# Mutating a minibinder against a bacterial calcineurin-like phosphoesterase

The starting design was a 63-residue minibinder that laid its third and fourth helices across a loop-rich surface of its target, a bacterial calcineurin-like phosphoesterase domain-containing protein. All structures and changes in binding described here were computed, not measured.

Target sequence: MISAGRSCPADYALPPKLFEAEPCGHCDTLYVAGGIYGNPEALKTLALLADEENASLVVVNGDMHWFDKTAQDFIHTERLAEPYIKLIGNVEAELRRETDIGAGCGCAYPDCVSQEAVERSNLIHRELKEALAFLPEYKAALARRPGVAVVEVGKQRVAISHGDEQFLAGWGCSREFLAEAGRQTELARWMSERRIDVLATTHTCAPAALAWGHGAVINNGAAGMPNFKGQFGGLITRIAALPHQDALYRGKVGGLYIEALPLRYDHEAFIRWFDDLWPQESPGEVSYRERIVQGTEDEIEDALLGGFLRCNNK

Starting binder: MVDFDKYFGKDITEEDFLELLEELKEEGDEETYESFKYVYENAKIYGSEYLKEVYEMWKEKRK

In silico complex, binder last:
Amino acid sequence: MISAGRSCPADYALPPKLFEAEPCGHCDTLYVAGGIYGNPEALKTLALLADEENASLVVVNGDMHWFDKTAQDFIHTERLAEPYIKLIGNVEAELRRETDIGAGCGCAYPDCVSQEAVERSNLIHRELKEALAFLPEYKAALARRPGVAVVEVGKQRVAISHGDEQFLAGWGCSREFLAEAGRQTELARWMSERRIDVLATTHTCAPAALAWGHGAVINNGAAGMPNFKGQFGGLITRIAALPHQDALYRGKVGGLYIEALPLRYDHEAFIRWFDDLWPQESPGEVSYRERIVQGTEDEIEDALLGGFLRCNNK
Amino acid sequence: MVDFDKYFGKDITEEDFLELLEELKEEGDEETYESFKYVYENAKIYGSEYLKEVYEMWKEKRK
Repeated sequence: MISAGRSCPADYALPPKLFEAEPCGHCDTLYVAGGIYGNPEALKTLALLADEENASLVVVNGDMHWFDKTAQDFIHTERLAEPYIKLIGNVEAELRRETDIGAGCGCAYPDCVSQEAVERSNLIHRELKEALAFLPEYKAALARRPGVAVVEVGKQRVAISHGDEQFLAGWGCSREFLAEAGRQTELARWMSERRIDVLATTHTCAPAALAWGHGAVINNGAAGMPNFKGQFGGLITRIAALPHQDALYRGKVGGLYIEALPLRYDHEAFIRWFDDLWPQESPGEVSYRERIVQGTEDEIEDALLGGFLRCNNK
Repeated sequence: MVDFDKYFGKDITEEDFLELLEELKEEGDEETYESFKYVYENAKIYGSEYLKEVYEMWKEKRK
């Protein structure tokens, strides 16, 4: 039974064998950027960060589109992300459908999210669907995007999926679920059995990081929006043998640093772009403008669930 | 109403899955049909074993 914005359709399933695949790439530095939400300033800044590092690889981990609700803005997002590995998130999975199945945005929201917020997300997604109706080749490209990538960084296997290890829009890598000791034990065992050293996720739009010595899970929250009080850019996951001086927090697995790296995009330019698309009282404005302008109420420490330490930068 | 139990306890083949899709379409279970159609499309990305694996996961979630 499908409920718009809360259901998890069958095609969101990620069988464990997908995570056992041969790496799709090898690199010295990996960036994982989920939840760009069509923010062009985030993509421009991501490109600059990636160009500064040798042998880097960028994975866009779903929800690449959200606020970019016109055909022109949708195309612009796709062009800016053209050189990157692009995984499917719930937004893209529902955009590719030929027939509405009543799943709305496919966000699989837990019960604690208000019905009004769920309905606004479904309306935002509908505008994207309408724009995509004019872009059949981009719609076709979404159908070819995988839901899992395995990347080798140094000697370590990094698995990347939008939600969690079971479902494209799964919430098992949210702060709430990852804080549970039983969940931590289950995930660590699941990863060890599949020789996954790091699991990088997104979806929940709230960062989380947990490490246990020989494994880690890290959720970047949103690359295209603020994630903490007093932080006005996005957040991406960086994995490399050498630490980055600008990282907000880091953990270590097998000689690699696993880091949350701020994506300090042009904040004022993004607000102007957003406001041109999402006027007062529109679904995007009501749900997101406060976060975009002021950040969240979260402290960085709220994301740190064990084995990650806040960095002494600024 | 589609009888999912006829595949219980055996590996679903690609042919079984296509038959299931037709039964879902004929019975008018559009919600499950559209989901399973994209399970079939995903198998083009992930390989044919994906169909069996997702069907088993879907059955377990129904319980």

Binder helix 3 covered target A10 and D11 and reached the stretch from R96 to I101. Helix 4 lay along target A13 through P15, also touching K17, L18 and F167.

## Round 1: F36→W, Y38→F

Binder F36 rested on target A10, while Y38 touched target D11, R96 and R97 and hydrogen-bonded to the R96 backbone. Predicted affinity rose, making this variant the incumbent, the design on which further mutations were made.

W36 kept A10, and F38 kept D11 and R96. Binder S35 gained target P9, but the hydrogen bond disappeared, as did binder K37's salt bridge to target E98. These contacts did not readily explain the gain.

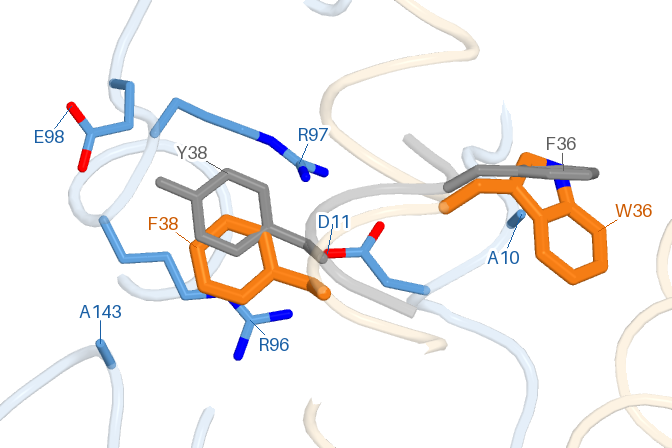
Y38→F and F36→W near target A10, D11 and R96, with old side chains gray, new ones orange and target residues blue. The close-ups each come from a single predicted structure, whose polar contacts are dashed; some don't hold up in repeat predictions, and the text doesn't count them.

## Round 2: E30→D, E34→K, E53→S

Binder E30 grazed target T99 and I101, E34 lay against I101, and E53 against target P15. The modelled interface deteriorated, and the incumbent stayed.

K34 added a hydrogen bond to T99 and S53 retained P15, but binder Y50 lost target L18. Removing negative charge near target R97 and K17 may have contributed.

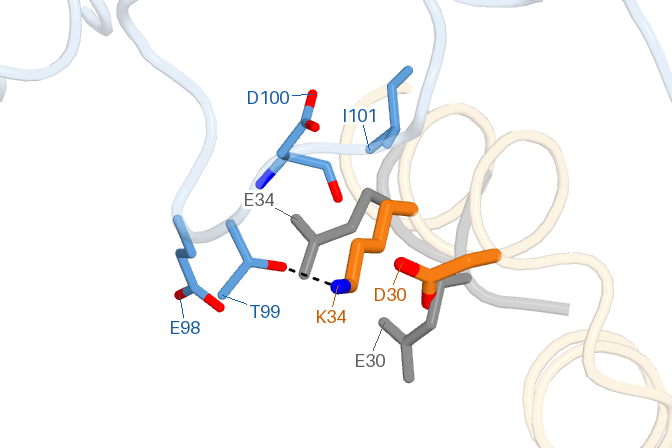
E34→K and E30→D beside target T99, D100 and I101.

## Round 3: V54→S

Binder V54 nestled among target A10, A13 and P15. Serine was computed to be unfavorable and was dropped. It only brushed A13 and P15, suggesting that a small polar side chain left this nonpolar patch underfilled.

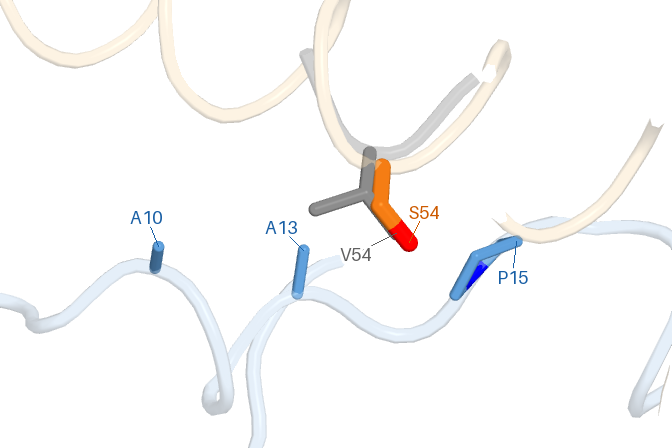
V54→S among target A10, A13 and P15.

## Round 4: E53→R

Binder E53 contacted target P15. With arginine, predicted affinity fell sharply, so glutamate remained. The variant could not be placed reliably on the target, leaving its contacts unknown. Repulsion from nearby target K17 was one plausible cause.

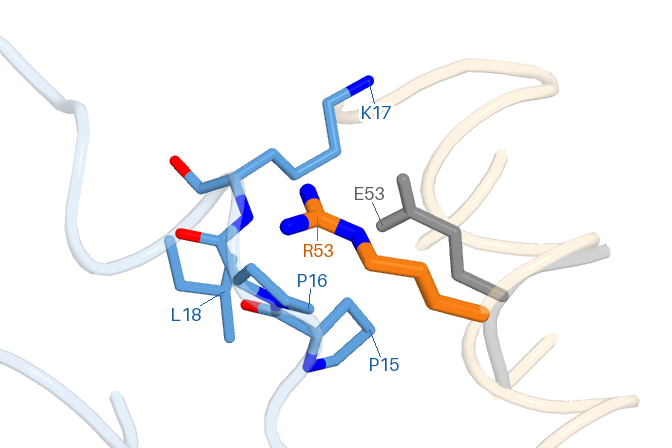
E53→R laid onto the incumbent's pose, near target P15 and K17.

## Round 5: S35→F, W36→F

Binder S35 sat against target P9, A10 and D11, and W36 against A10. The pair was computed to be strongly unfavorable and was discarded.

No dependable pose emerged. Because the starting design had accommodated F36, crowding at position 35 seemed the likelier cause, although this round did not separate the two.

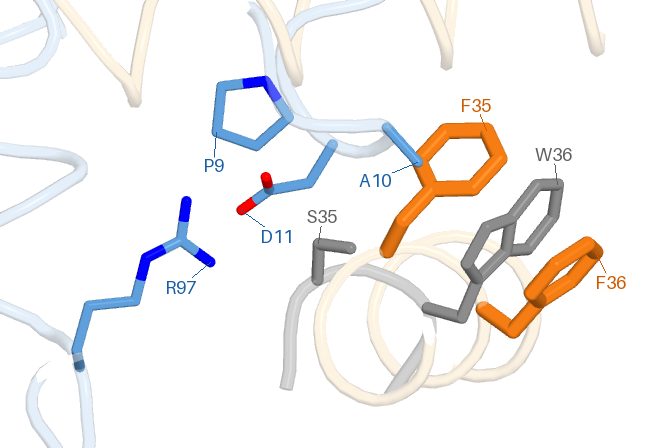
S35→F and W36→F laid onto the incumbent's pose, near target P9, A10 and D11.

## Round 6: E34→D

Binder E34 leaned on target I101. Predicted affinity was essentially unchanged, and the incumbent was retained. The shorter acid still reached I101, which may explain the tolerance, though binder S35 slipped off target P9 and A10.

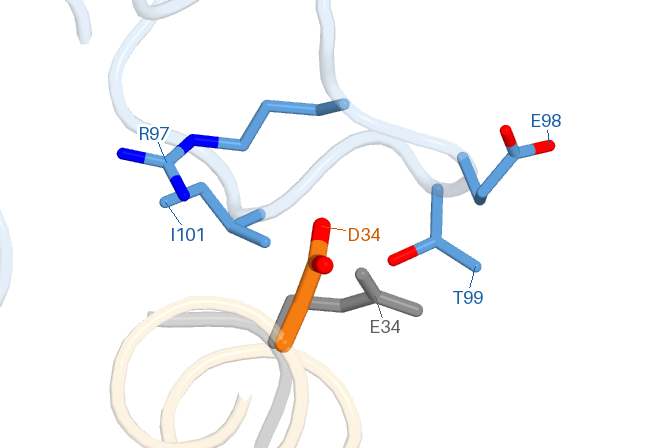
E34→D beside target E98, T99 and I101.

## Round 7: V54→F, M57→W

Binder V54 touched target A10, A13 and P15, while M57 spanned target A13, L14, P15, Q166 and F167. Predicted affinity was lower, and neither mutation was kept.

Both new residues missed P15, and W57 held only A13 and F167. Despite some gains elsewhere, binder W36 and V39 also lost A10. The rings probably kept the helices from seating closely.

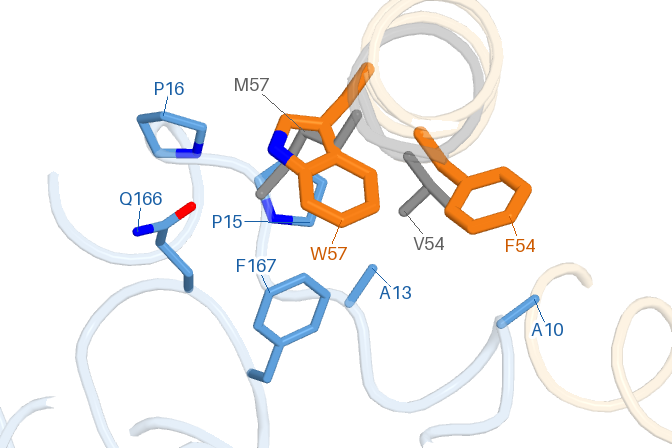
M57→W and V54→F near target A13, P15 and F167, with the old binder laid onto the new pose.

## Round 8: S35→N

Binder S35 abutted target P9, A10 and D11. The modelled interface deteriorated markedly, so serine stayed.

N35 retained P9 and A10 but lost D11, while other binder residues gained contacts. Those shifts hardly accounted for so large an effect; the site may have been too tight for an amide with no hydrogen-bond partner on the target.

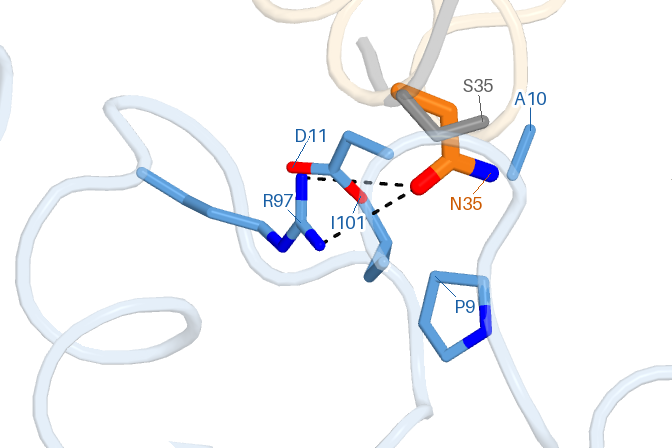
S35→N against target P9, A10 and D11.

## Round 9: E30→M, E34→Y, F38→D

Binder E30 skimmed target T99 and I101, E34 touched I101, and F38 covered target D11 and R96. Predicted affinity fell, leaving the incumbent in place.

M30 made no lasting contact, and Y34 touched T99 and I101. D38 formed a salt bridge with target R97 but lay close to the acidic D11, where repulsion may have outweighed that gain.

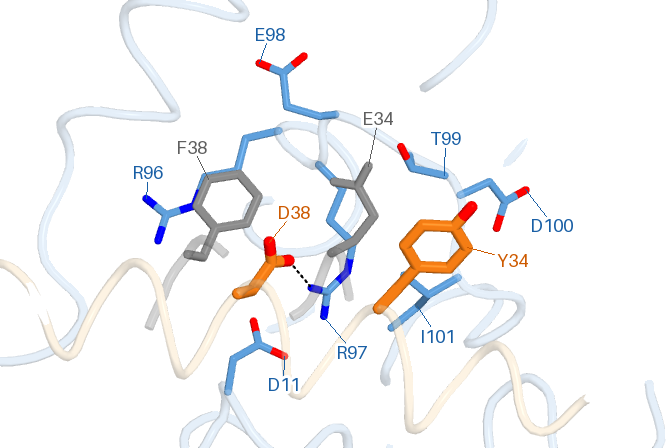
F38→D and E34→Y near target D11, R97, T99 and I101.

## Round 10: S35→A, E49→D, L51→A

Binder S35 met target P9, A10 and D11, whereas E49 and L51 had no stable target contact. The modelled interface improved, and all three mutations entered the incumbent.

D49 formed a salt bridge with target K17, A35 touched its surroundings lightly, and A51 remained uninvolved. The charge pair or an easier fit at position 35 could have helped, but neither was tested alone.

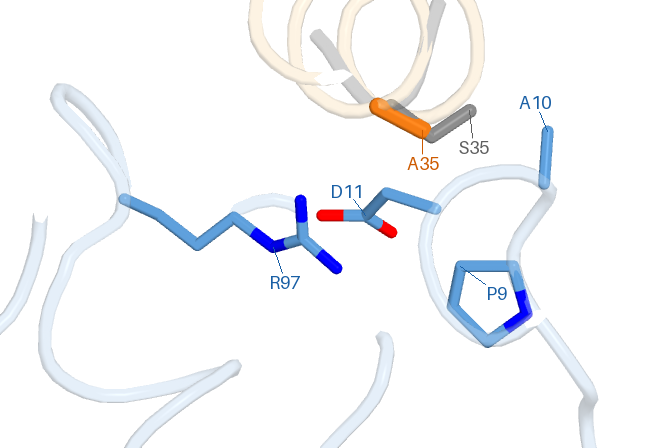
S35→A beside target P9, A10, D11 and R97.

## Round 11: V54→Y, W58→F

Binder V54 contacted target A10, A13 and P15, and W58 shared A10. Predicted affinity was much lower, and the pair was set aside.

The binder shifted: Y54 moved to target D11, F58 had no persistent contact, and binder W36 lost A10. Tyrosine was probably too large for the valine site, and shrinking W58 may have removed support.

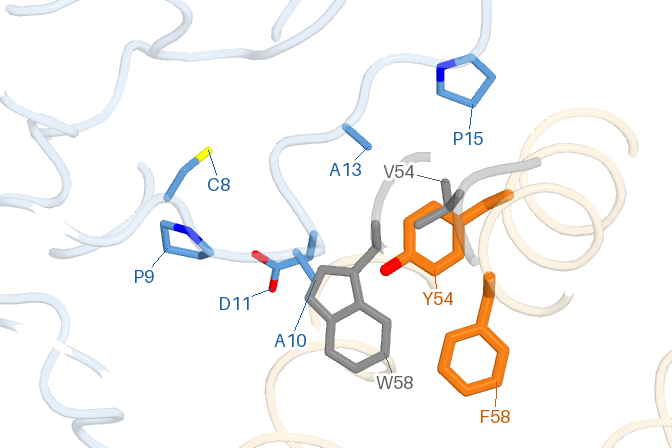
V54→Y and W58→F near target A10, D11, A13 and P15.

## Round 12: F38→Q

Binder F38 lay against target D11, R96 and A143. Glutamine was computed to be favorable and joined the incumbent.

Q38 preserved the D11 and R96 contacts and hydrogen-bonded to the A143 backbone. A neutral amide likely suited this charged neighborhood by offering polarity without repelling D11.

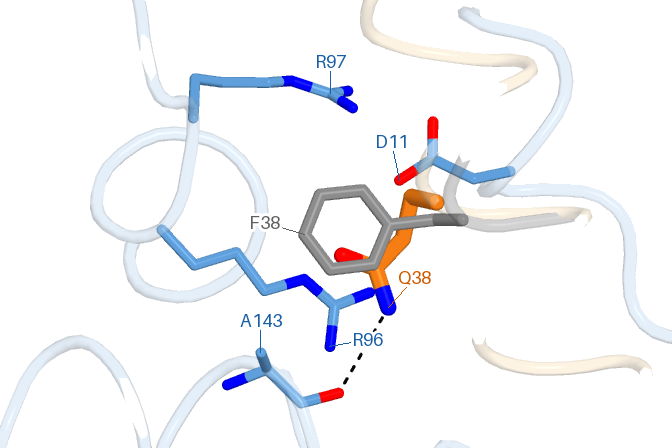
F38→Q among target D11, R96 and A143.

## Round 13: Y50→V

Binder Y50 rested across target P15 and L18. The mutation lowered predicted affinity and was not kept. Valine scarcely reached either residue, so the ring's length and broad surface apparently mattered.

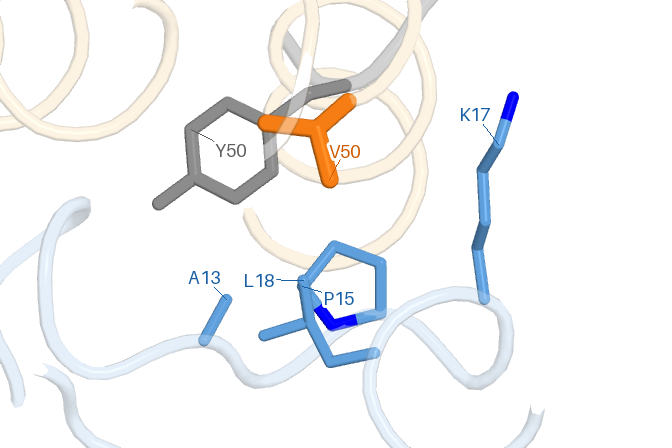
Y50→V beside target P15 and L18.

## Round 14: A35→V, V39→I, E53→K

Binder A35 touched target P9 and A10, V39 touched target A10 and D11, and E53 touched target P15 and K17. Together the mutations were computed to be unfavorable, and the incumbent stood.

V35 traded P9 for D11, I39 kept its partners, and K53 lost K17. Binder W36 and V54 both came off A10. Added bulk near A10 or positive charge near K17 could have been responsible.

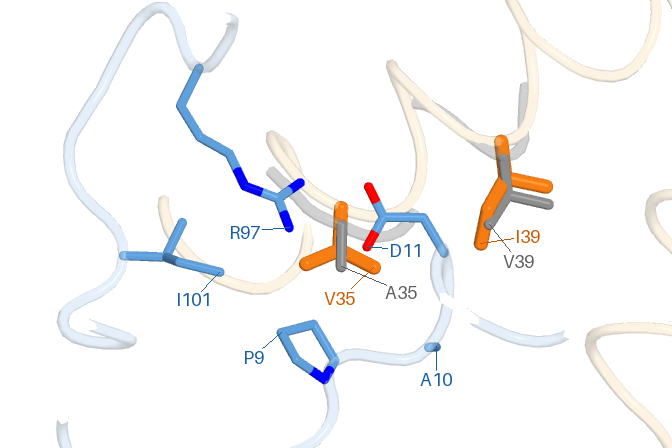
A35→V and V39→I near target P9, A10 and D11.

## Round 15: A35→Q, Y46→W

Binder A35 sat on target P9 and A10, while Y46 touched target L18 and made a backbone hydrogen bond to target K17. The modelled interface deteriorated, and both mutations were dropped.

Q35 reached target I101 and hydrogen-bonded to the A10 backbone. W46 kept L18 without the K17 bond, and binder Q38 lost its bond to target A143. Either larger side chain may have nudged helix 3 out of position.

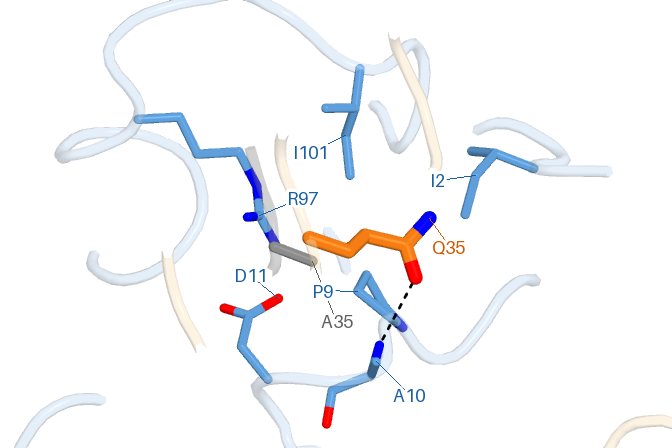
A35→Q near target P9, A10 and I101.

## Round 16: E31→R

Binder E31 contacted target I101. Predicted affinity held about level, so glutamate stayed. R31 kept I101 and hydrogen-bonded to target S7, while binder E34 bonded to the target T99 backbone. These bonds may simply have replaced bonds to water.

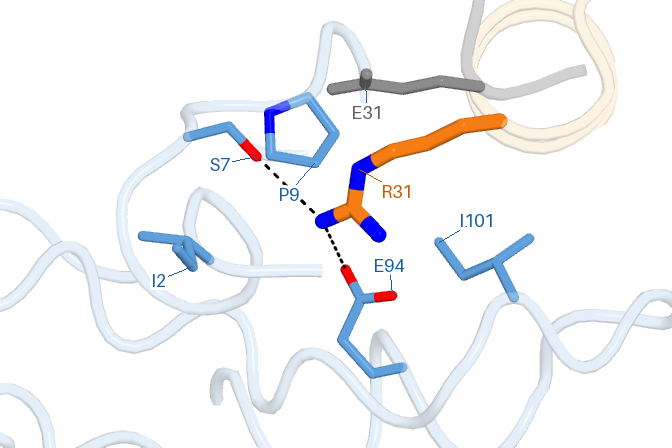
E31→R beside target S7 and I101.

## The final design

The best design came from round 12. It carried S35→A, F36→W, Y38→Q, E49→D and L51→A, and its predicted affinity was far higher than the starting design's, with a confidently modelled interface.

Final binder: MVDFDKYFGKDITEEDFLELLEELKEEGDEETYEAWKQVYENAKIYGSDYAKEVYEMWKEKRK

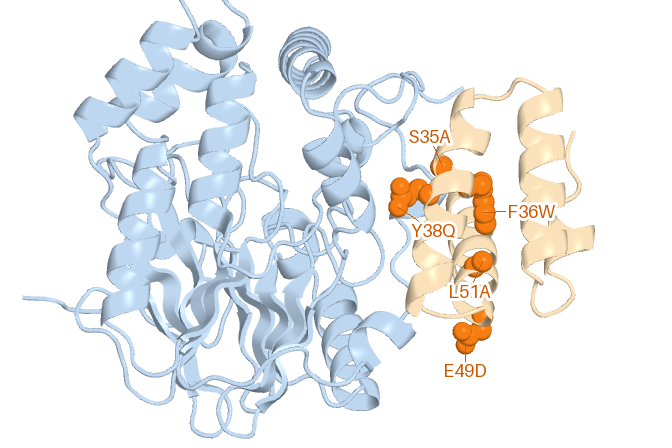
The final complex, with the target pale blue, the binder pale orange and side chains that differ from the start as orange spheres.

## What this target wants from a binder

The predictions favored close nonpolar packing along target P9 to L18. On the binder, that meant a very small residue at 35, valine at 54 and a long aromatic side chain at 50. W36, V39, Y46, M57 and W58 completed this surface, though they were only mutated in combinations.

Around that core, the models favored a neutral amide at binder 38, reaching the target A143 backbone, and acids at binder 49 and 53, near target K17. Binder positions 31 and 34 tolerated the single mutations tried there.

The predictions argued against anything larger than serine at 35, positive charge at 53, and shrinking 50 or 54. Combined mutations also suggested avoiding aromatic rings at 54 and an acid at 38, beside target D11.